The target was a CheW-like domain-containing protein from a Bacillota bacterium.

Target sequence: MNGENTPAGFQVVVFTVAGHEFGIRISAVREIISFSQVVALPEMPPWMVGITNVRGTMLPIFDLRKRFEMGDSLVSDRTNQRVLLIELENSMVGYLVDSVAEVLHVSNHSLEALNNIHGMDQSLMNYICKVDDRLIPIVNPKKLMTSQEIQQLEKLRRREQYVS

Starting minibinder sequence: SSLLFQLFIIFMILKRKDGSPLTEEDNKKGEELFKKIKNKTITKEEIDEYAKYFKQMGPYGERFERVLQEIKNQ

The two are predicted to dock like this:
Amino acid sequence: MNGENTPAGFQVVVFTVAGHEFGIRISAVREIISFSQVVALPEMPPWMVGITNVRGTMLPIFDLRKRFEMGDSLVSDRTNQRVLLIELENSMVGYLVDSVAEVLHVSNHSLEALNNIHGMDQSLMNYICKVDDRLIPIVNPKKLMTSQEIQQLEKLRRREQYVS
Amino acid sequence: SSLLFQLFIIFMILKRKDGSPLTEEDNKKGEELFKKIKNKTITKEEIDEYAKYFKQMGPYGERFERVLQEIKNQ
């Protein structure tokens, strides 16, 4: 099942950050879990919260409020917070969000071509989806992390492998 | 702020009234606007000028203008 390769339509998980709706293609979301305890590591990227144990695997958790410059999830209302477990090429990461609302079908008729504007990180978004009066950016989970951040995570993983 | 992000999302899908893509000049005006709002250097008179400029863009120009007016009134 890979709707990502058919521009006619695909499914997205709709989540919220600081009162705004976003979508991620469902095929990129391995699992959605409640946010719980994390262990902070030295030398983390600024928007990394820490690591948590998911069924024996230690996964890094990243705060999307910080990534989008919309505050800090740890000082916000945490009642409905969830972690989206996202499978990247050779790793899995968690994205901390304020809530998860629904799974939405996105058709080509709902999508718009995006303008190019310097000084804003629009490469994060593949599309903006129109549903009634809702404008929902569909984010590319691979683009949320820079190459340098991915490399930093690999170094942290190797260090934890040797120490543990 | 959340209003700035809303404004950005609308801007990313604006088109000229005839449906053609925004021009280089249009995009530069948008860049100026966002920079001034983010740095808190924009005046109420400037907000009105940007609102007038972008209000005529389709199909979301009026929505863009309304969010700008909310920013003006903060």

All structures and binding effects were evaluated by computation, and none was measured.

The first mutant carried M12N, in helix 1 of the binder. The methionine had rested against target L114, N115, I117, Q122 and I128, with backbone hydrogen bonds to N115. In this variant, the predicted interaction with the target was weakened, and no reliable binding mode emerged. A short, polar amide probably could not replace a flexible, nonpolar chain in this largely hydrophobic site.

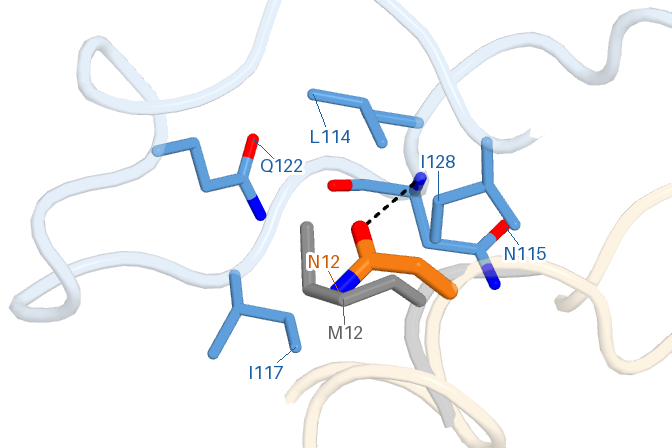
M12N beside target L114, N115, I117, Q122 and I128, with the old side chain gray, the new one orange and target residues blue. Throughout, dashed lines are the polar contacts of just the one model drawn; the text counts only contacts that most of the models share.

E31L, in helix 2, replaced a glutamate that touched target I117 and H118 and hydrogen-bonded to the H118 backbone. Here the substitution kept predicted binding about steady, and the starting design remained the incumbent. Leucine met target I117 and M120, so nonpolar contact may have offset the lost hydrogen bond.

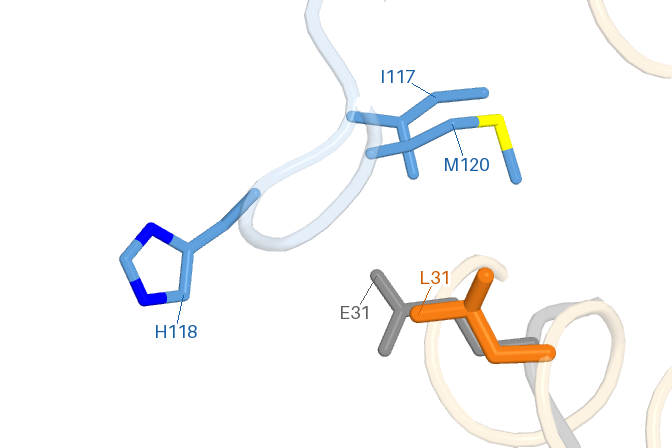
E31L with target I117, H118 and M120.

G30F added a ring to helix 2 where glycine had made no consistent target contact. The change did not appreciably alter the binder's predicted affinity and was not kept. Both the new ring and binder F34 reached target M120, but extra contact there apparently counted for little.

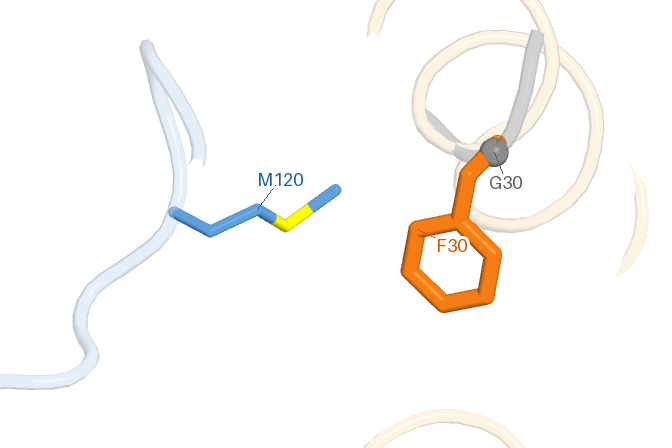
G30F beside target M120.

The next mutant combined M12D, at the methionine facing target L114, I117 and I128, with E31M, at the glutamate beside target H118. The modelled interaction was greatly weakened, and the binder could not be placed with confidence. Burying a charge at position 12 was a plausible cause, although neither substitution was tested alone.

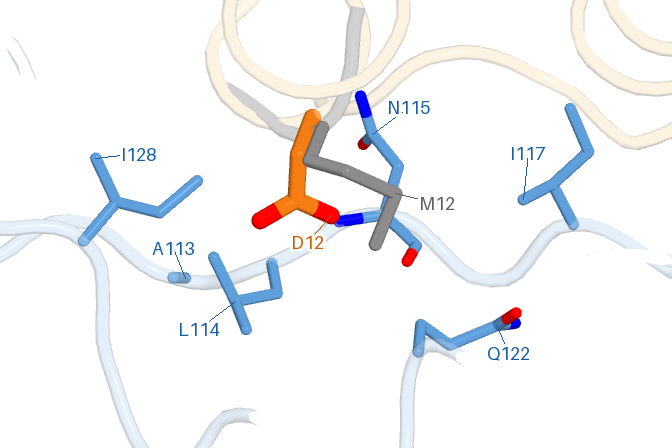
M12D overlaid on the earlier design's pose, near target L114, N115, I117 and I128.

M12W put tryptophan in place of the same methionine, between target L114, Q122 and I128. It lowered predicted binding sharply and left the complex uncertain. Hydrophobicity alone seemed insufficient: the site probably needed a slender, adaptable chain, which a rigid indole could not supply.

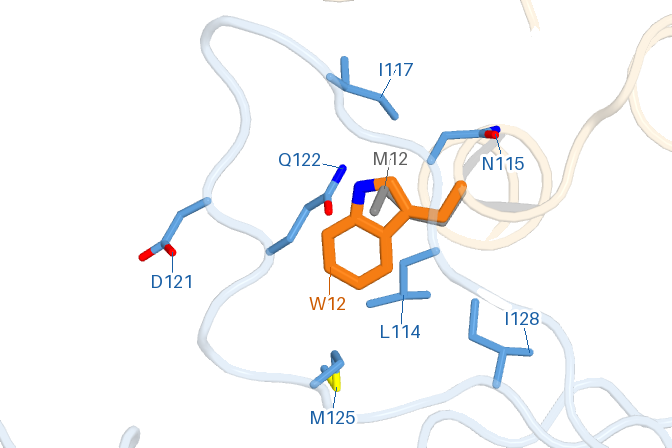
M12W among target L114, I117, Q122, M125 and I128.

Q6W and Y60D were introduced together. The helix 1 glutamine had touched only target H20, while the helix 4 tyrosine lay against target K130 and L135. The pair greatly increased the binder's predicted affinity, and this mutant became the incumbent. W6 spanned target H20, F22, M70, L135 and P137, and neighboring binder F5 gained target F68 and L124. D60 formed a salt bridge with target K130, despite lying near the like-charged target E112. Covering a hydrophobic patch and pairing charges could both have helped, but their shares could not be separated.

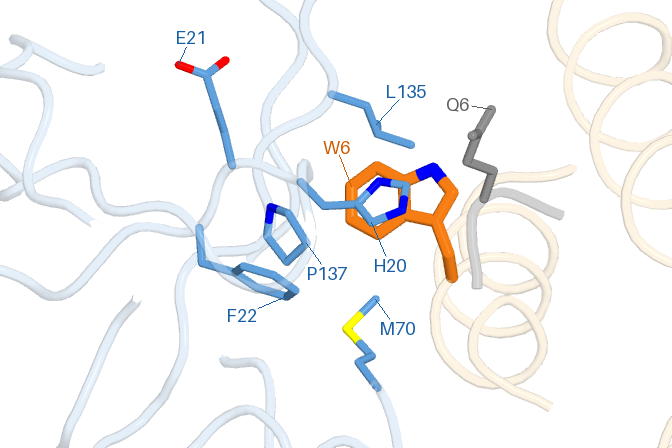
Q6W with target H20, F22, M70, L135 and P137.

L14M altered the loop after helix 1, where the leucine's backbone hydrogen-bonded to target N115. In this variant, the predicted interaction was much weaker, with no dependable placement of the binder. A backbone contact did not explain such sensitivity, though the leucine side chain may have held the loop in shape.

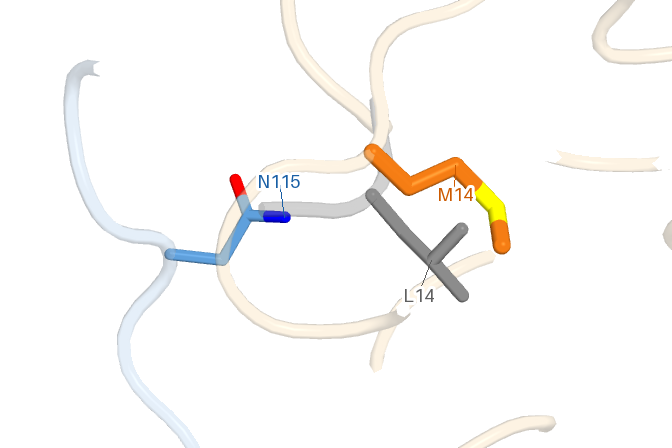
L14M near target N115.

F5E replaced a helix 1 phenylalanine surrounded by target F22, F68, M70, L124 and M125. Here computed binding fell steeply, and no convincing complex formed in the model. The substitution removed a large nonpolar surface and probably left a carboxylate with nothing to compensate for its loss of water.

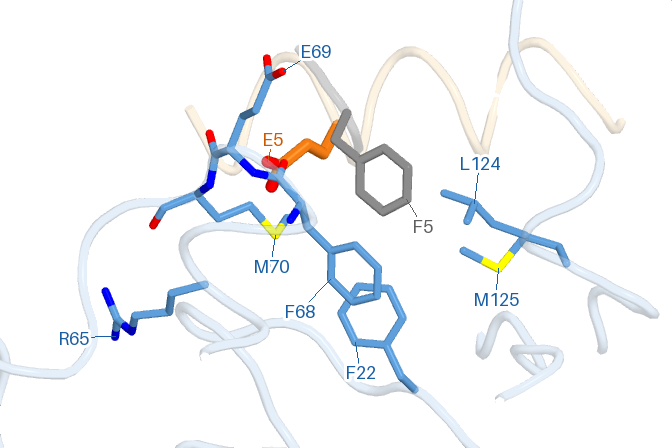
F5E overlaid on the earlier design's pose, near target F22, F68, M70, L124 and M125.

I13L exchanged isomers at the end of helix 1, where isoleucine contacted target E112, I128 and L135. The change greatly decreased the binder's predicted affinity. Leucine retained all three partners, although binder R63 lost its hydrogen bond to the backbone of target D133. The contacts hardly accounted for so large an effect, and the position of the side chain's branch may have mattered.

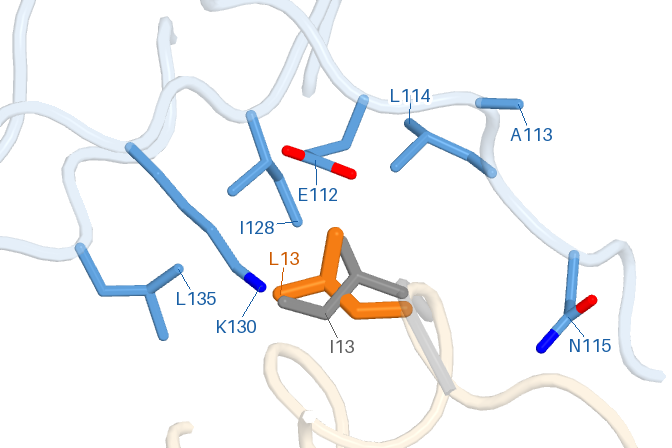
I13L with target E112, I128 and L135.

L3E changed a leucine near the start of helix 1 that only grazed target H20. The predicted interaction was strengthened, and the substitution joined Q6W and Y60D in the incumbent. Glutamate hydrogen-bonded to that histidine, apparently turning a marginal nonpolar contact into a useful polar one.

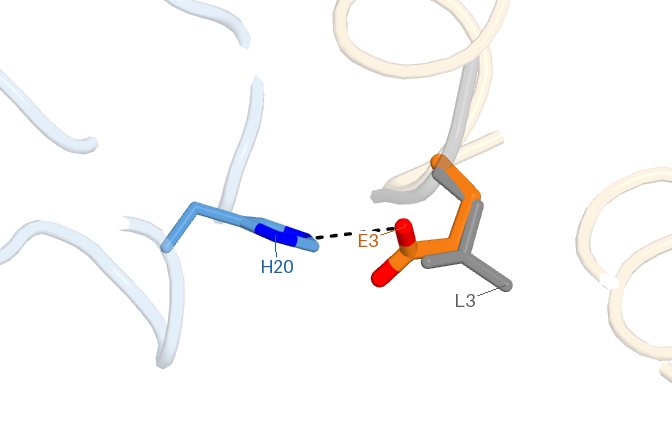
L3E beside target H20.

Another mutant paired I9L with F34W. The helix 1 isoleucine had contacted target M125, L135 and P137, and the helix 2 phenylalanine target I117. Together the substitutions lowered predicted binding substantially. L9 traded target L135 for I128, and W34 lay against target M120 instead of I117. Binder E3 lost its hydrogen bond and binder F5 lost target F68 and L124, suggesting that helix 1 had shifted, though neither substitution could be singled out.

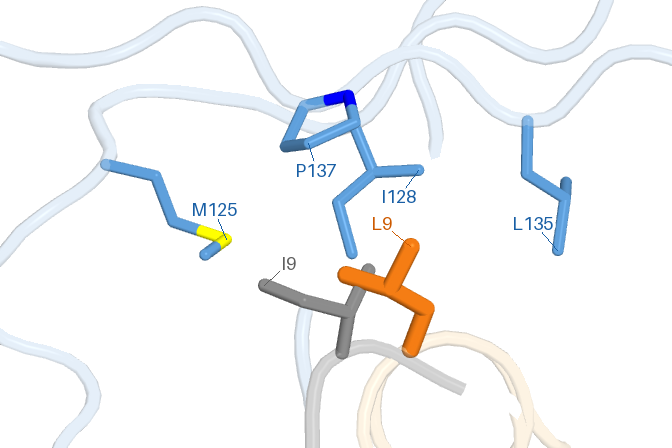
I9L among target M125, I128, L135 and P137.

F5I offered a smaller, branched hydrophobe to the pocket of target F22, F68, M70, L124 and M125. The change decreased the binder's computed affinity. Isoleucine reached only target F68, and binder R63 lost its hydrogen bond to target D133. The pocket seemed to require the breadth of the ring as well as its nonpolar character.

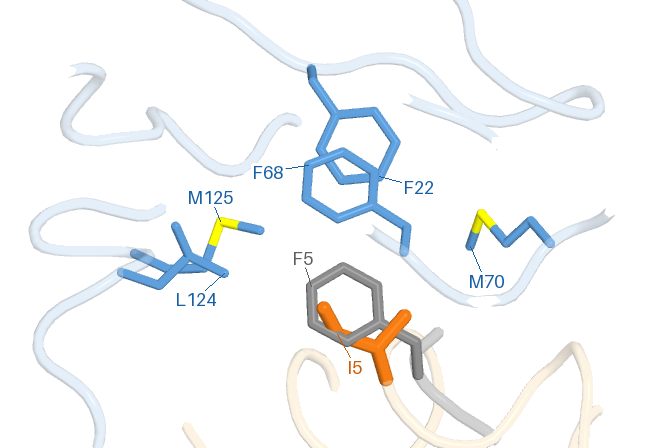
F5I with target F22, F68, M70, L124 and M125.

F8K replaced a helix 1 phenylalanine whose only partner in the incumbent was target M120. In this variant, the modelled interaction was strengthened, and K8 was carried forward. Lysine touched target I117 as well as M120, while binder F5 gained target M120 and binder I9 gained target F22. Binder E31 lost its hydrogen bond to target H118 and its contact with I117. Lysine's methylenes probably supplied enough nonpolar surface, and removing the ring may have let its neighbors settle closer.

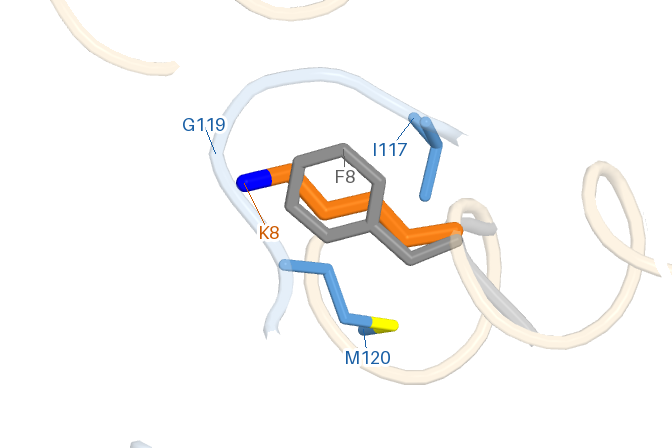
F8K with target I117, G119 and M120.

F11T shortened a helix 1 residue that touched target I117 and hydrogen-bonded through its backbone to target N115. Here predicted binding held roughly steady, and the incumbent stayed. Threonine preserved both interactions, suggesting that the aromatic ring was dispensable.

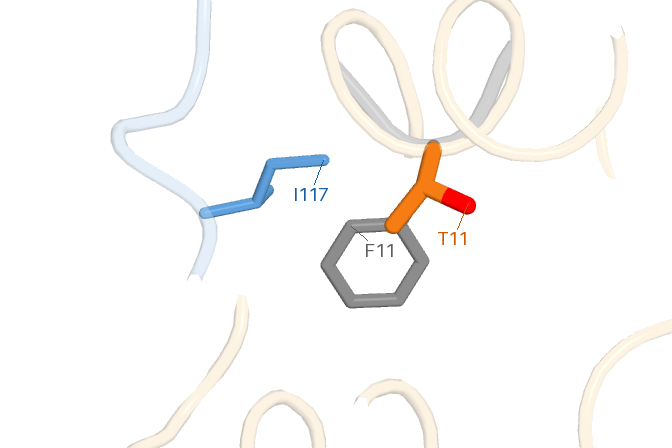
F11T beside target I117.

I9Y was combined with the reversion D60Y. The isoleucine had lain against target F22, M125 and P137, and the aspartate had paired with target K130. These changes greatly decreased the binder's predicted affinity and left its position unresolved. The starting design had accommodated Y60, so crowding by Y9 was a reasonable suspicion, but loss of the salt bridge could also have contributed.

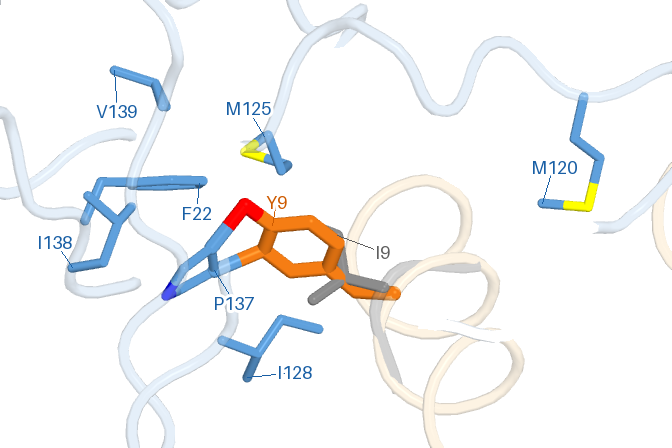
I9Y among target F22, M120, M125, I128 and P137.

L14D placed a charge at the loop residue whose backbone bonded to target N115. The predicted interaction was severely weakened, and no trustworthy pose was found. Since nonpolar methionine had also fared badly, charge alone was an unlikely explanation. Leucine's particular shape may have supported the binder's own structure.

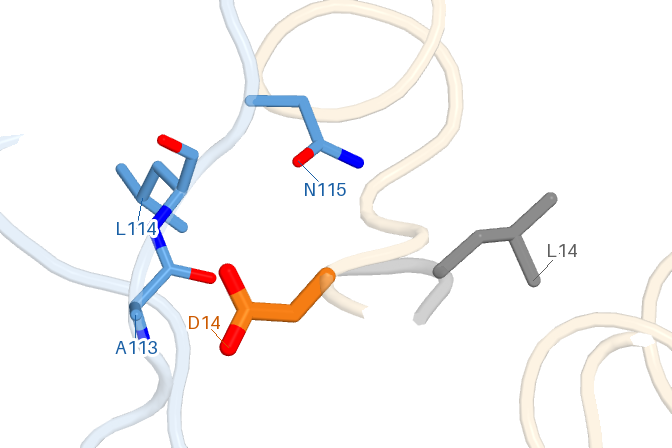
L14D overlaid on the earlier design's pose, near target A113, L114 and N115.

F5A removed the ring that now contacted target F22, F68, M70, M120, L124 and M125. This lowered predicted binding. Alanine touched only target M70, and binder E3 lost its hydrogen bond to target H20. As with isoleucine, the smaller side chain probably left the pocket underfilled.

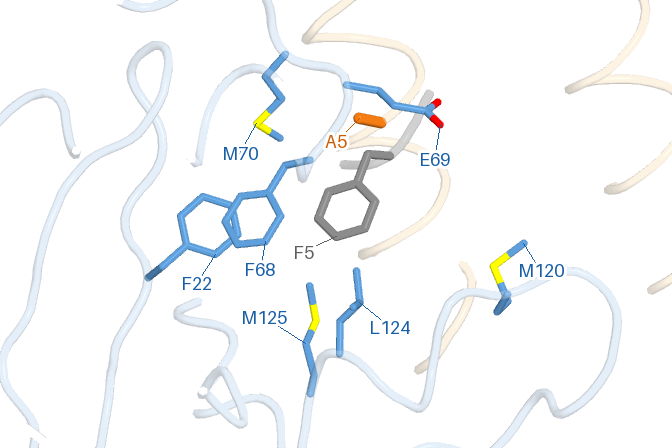
F5A with target F22, F68, M70, M120, L124 and M125.

D60E lengthened the helix 4 acid that paired with target K130 and sat near target E112. The change left the binder's predicted affinity about the same and was not adopted. Glutamate kept the salt bridge and avoided the close approach to target E112, while binder F5 lost target M120. Either acid apparently served.

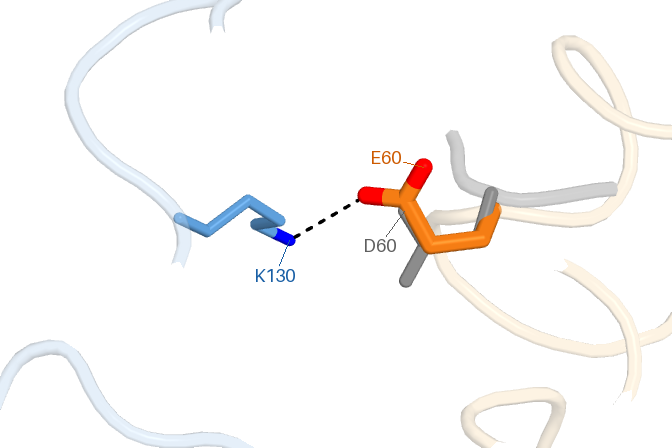
D60E beside target K130.

The best design carried L3E, Q6W, F8K and Y60D. It had a confidently modelled interface and was predicted to bind far better than the starting design.

Final sequence: SSELFWLKIIFMILKRKDGSPLTEEDNKKGEELFKKIKNKTITKEEIDEYAKYFKQMGPDGERFERVLQEIKNQ

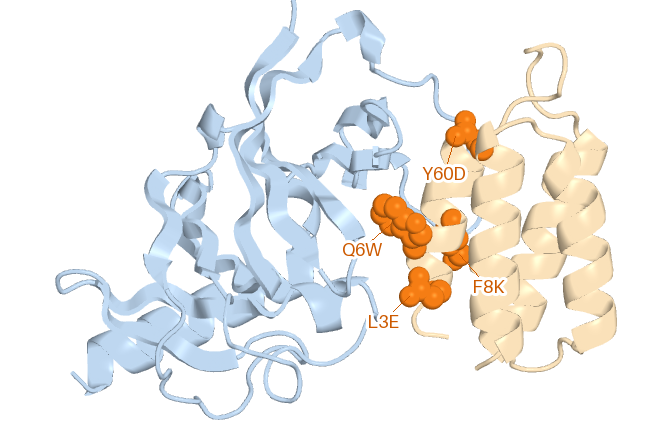
The final complex, with the target pale blue, the binder pale orange and the side chains that differ from the start as orange spheres.

The predictions favored a binder whose first helix presented closely fitted hydrophobic side chains. Position 5 called for a broad ring against target F22, F68, M70, L124 and M125, position 12 for a flexible methionine near target Q122 and I128, and position 13 for isoleucine against target I128 and L135. Tryptophan at 6 and isoleucine at 9 completed this face, although the evidence for both came from double mutants. Binder residues 11, 12 and 14 made backbone hydrogen bonds with target N115, and leucine was preferred at 14.

Around this core, the predictions favored glutamate at 3 for target H20 and lysine at 8 beside target I117 and M120, and accepted either acid at 60 opposite target K130. The single substitutions at 11, 30 and 31 made little difference. The changes to avoid were smaller or charged residues at 5, polar or bulky ones at 12, and even conservative replacements at 13 and 14.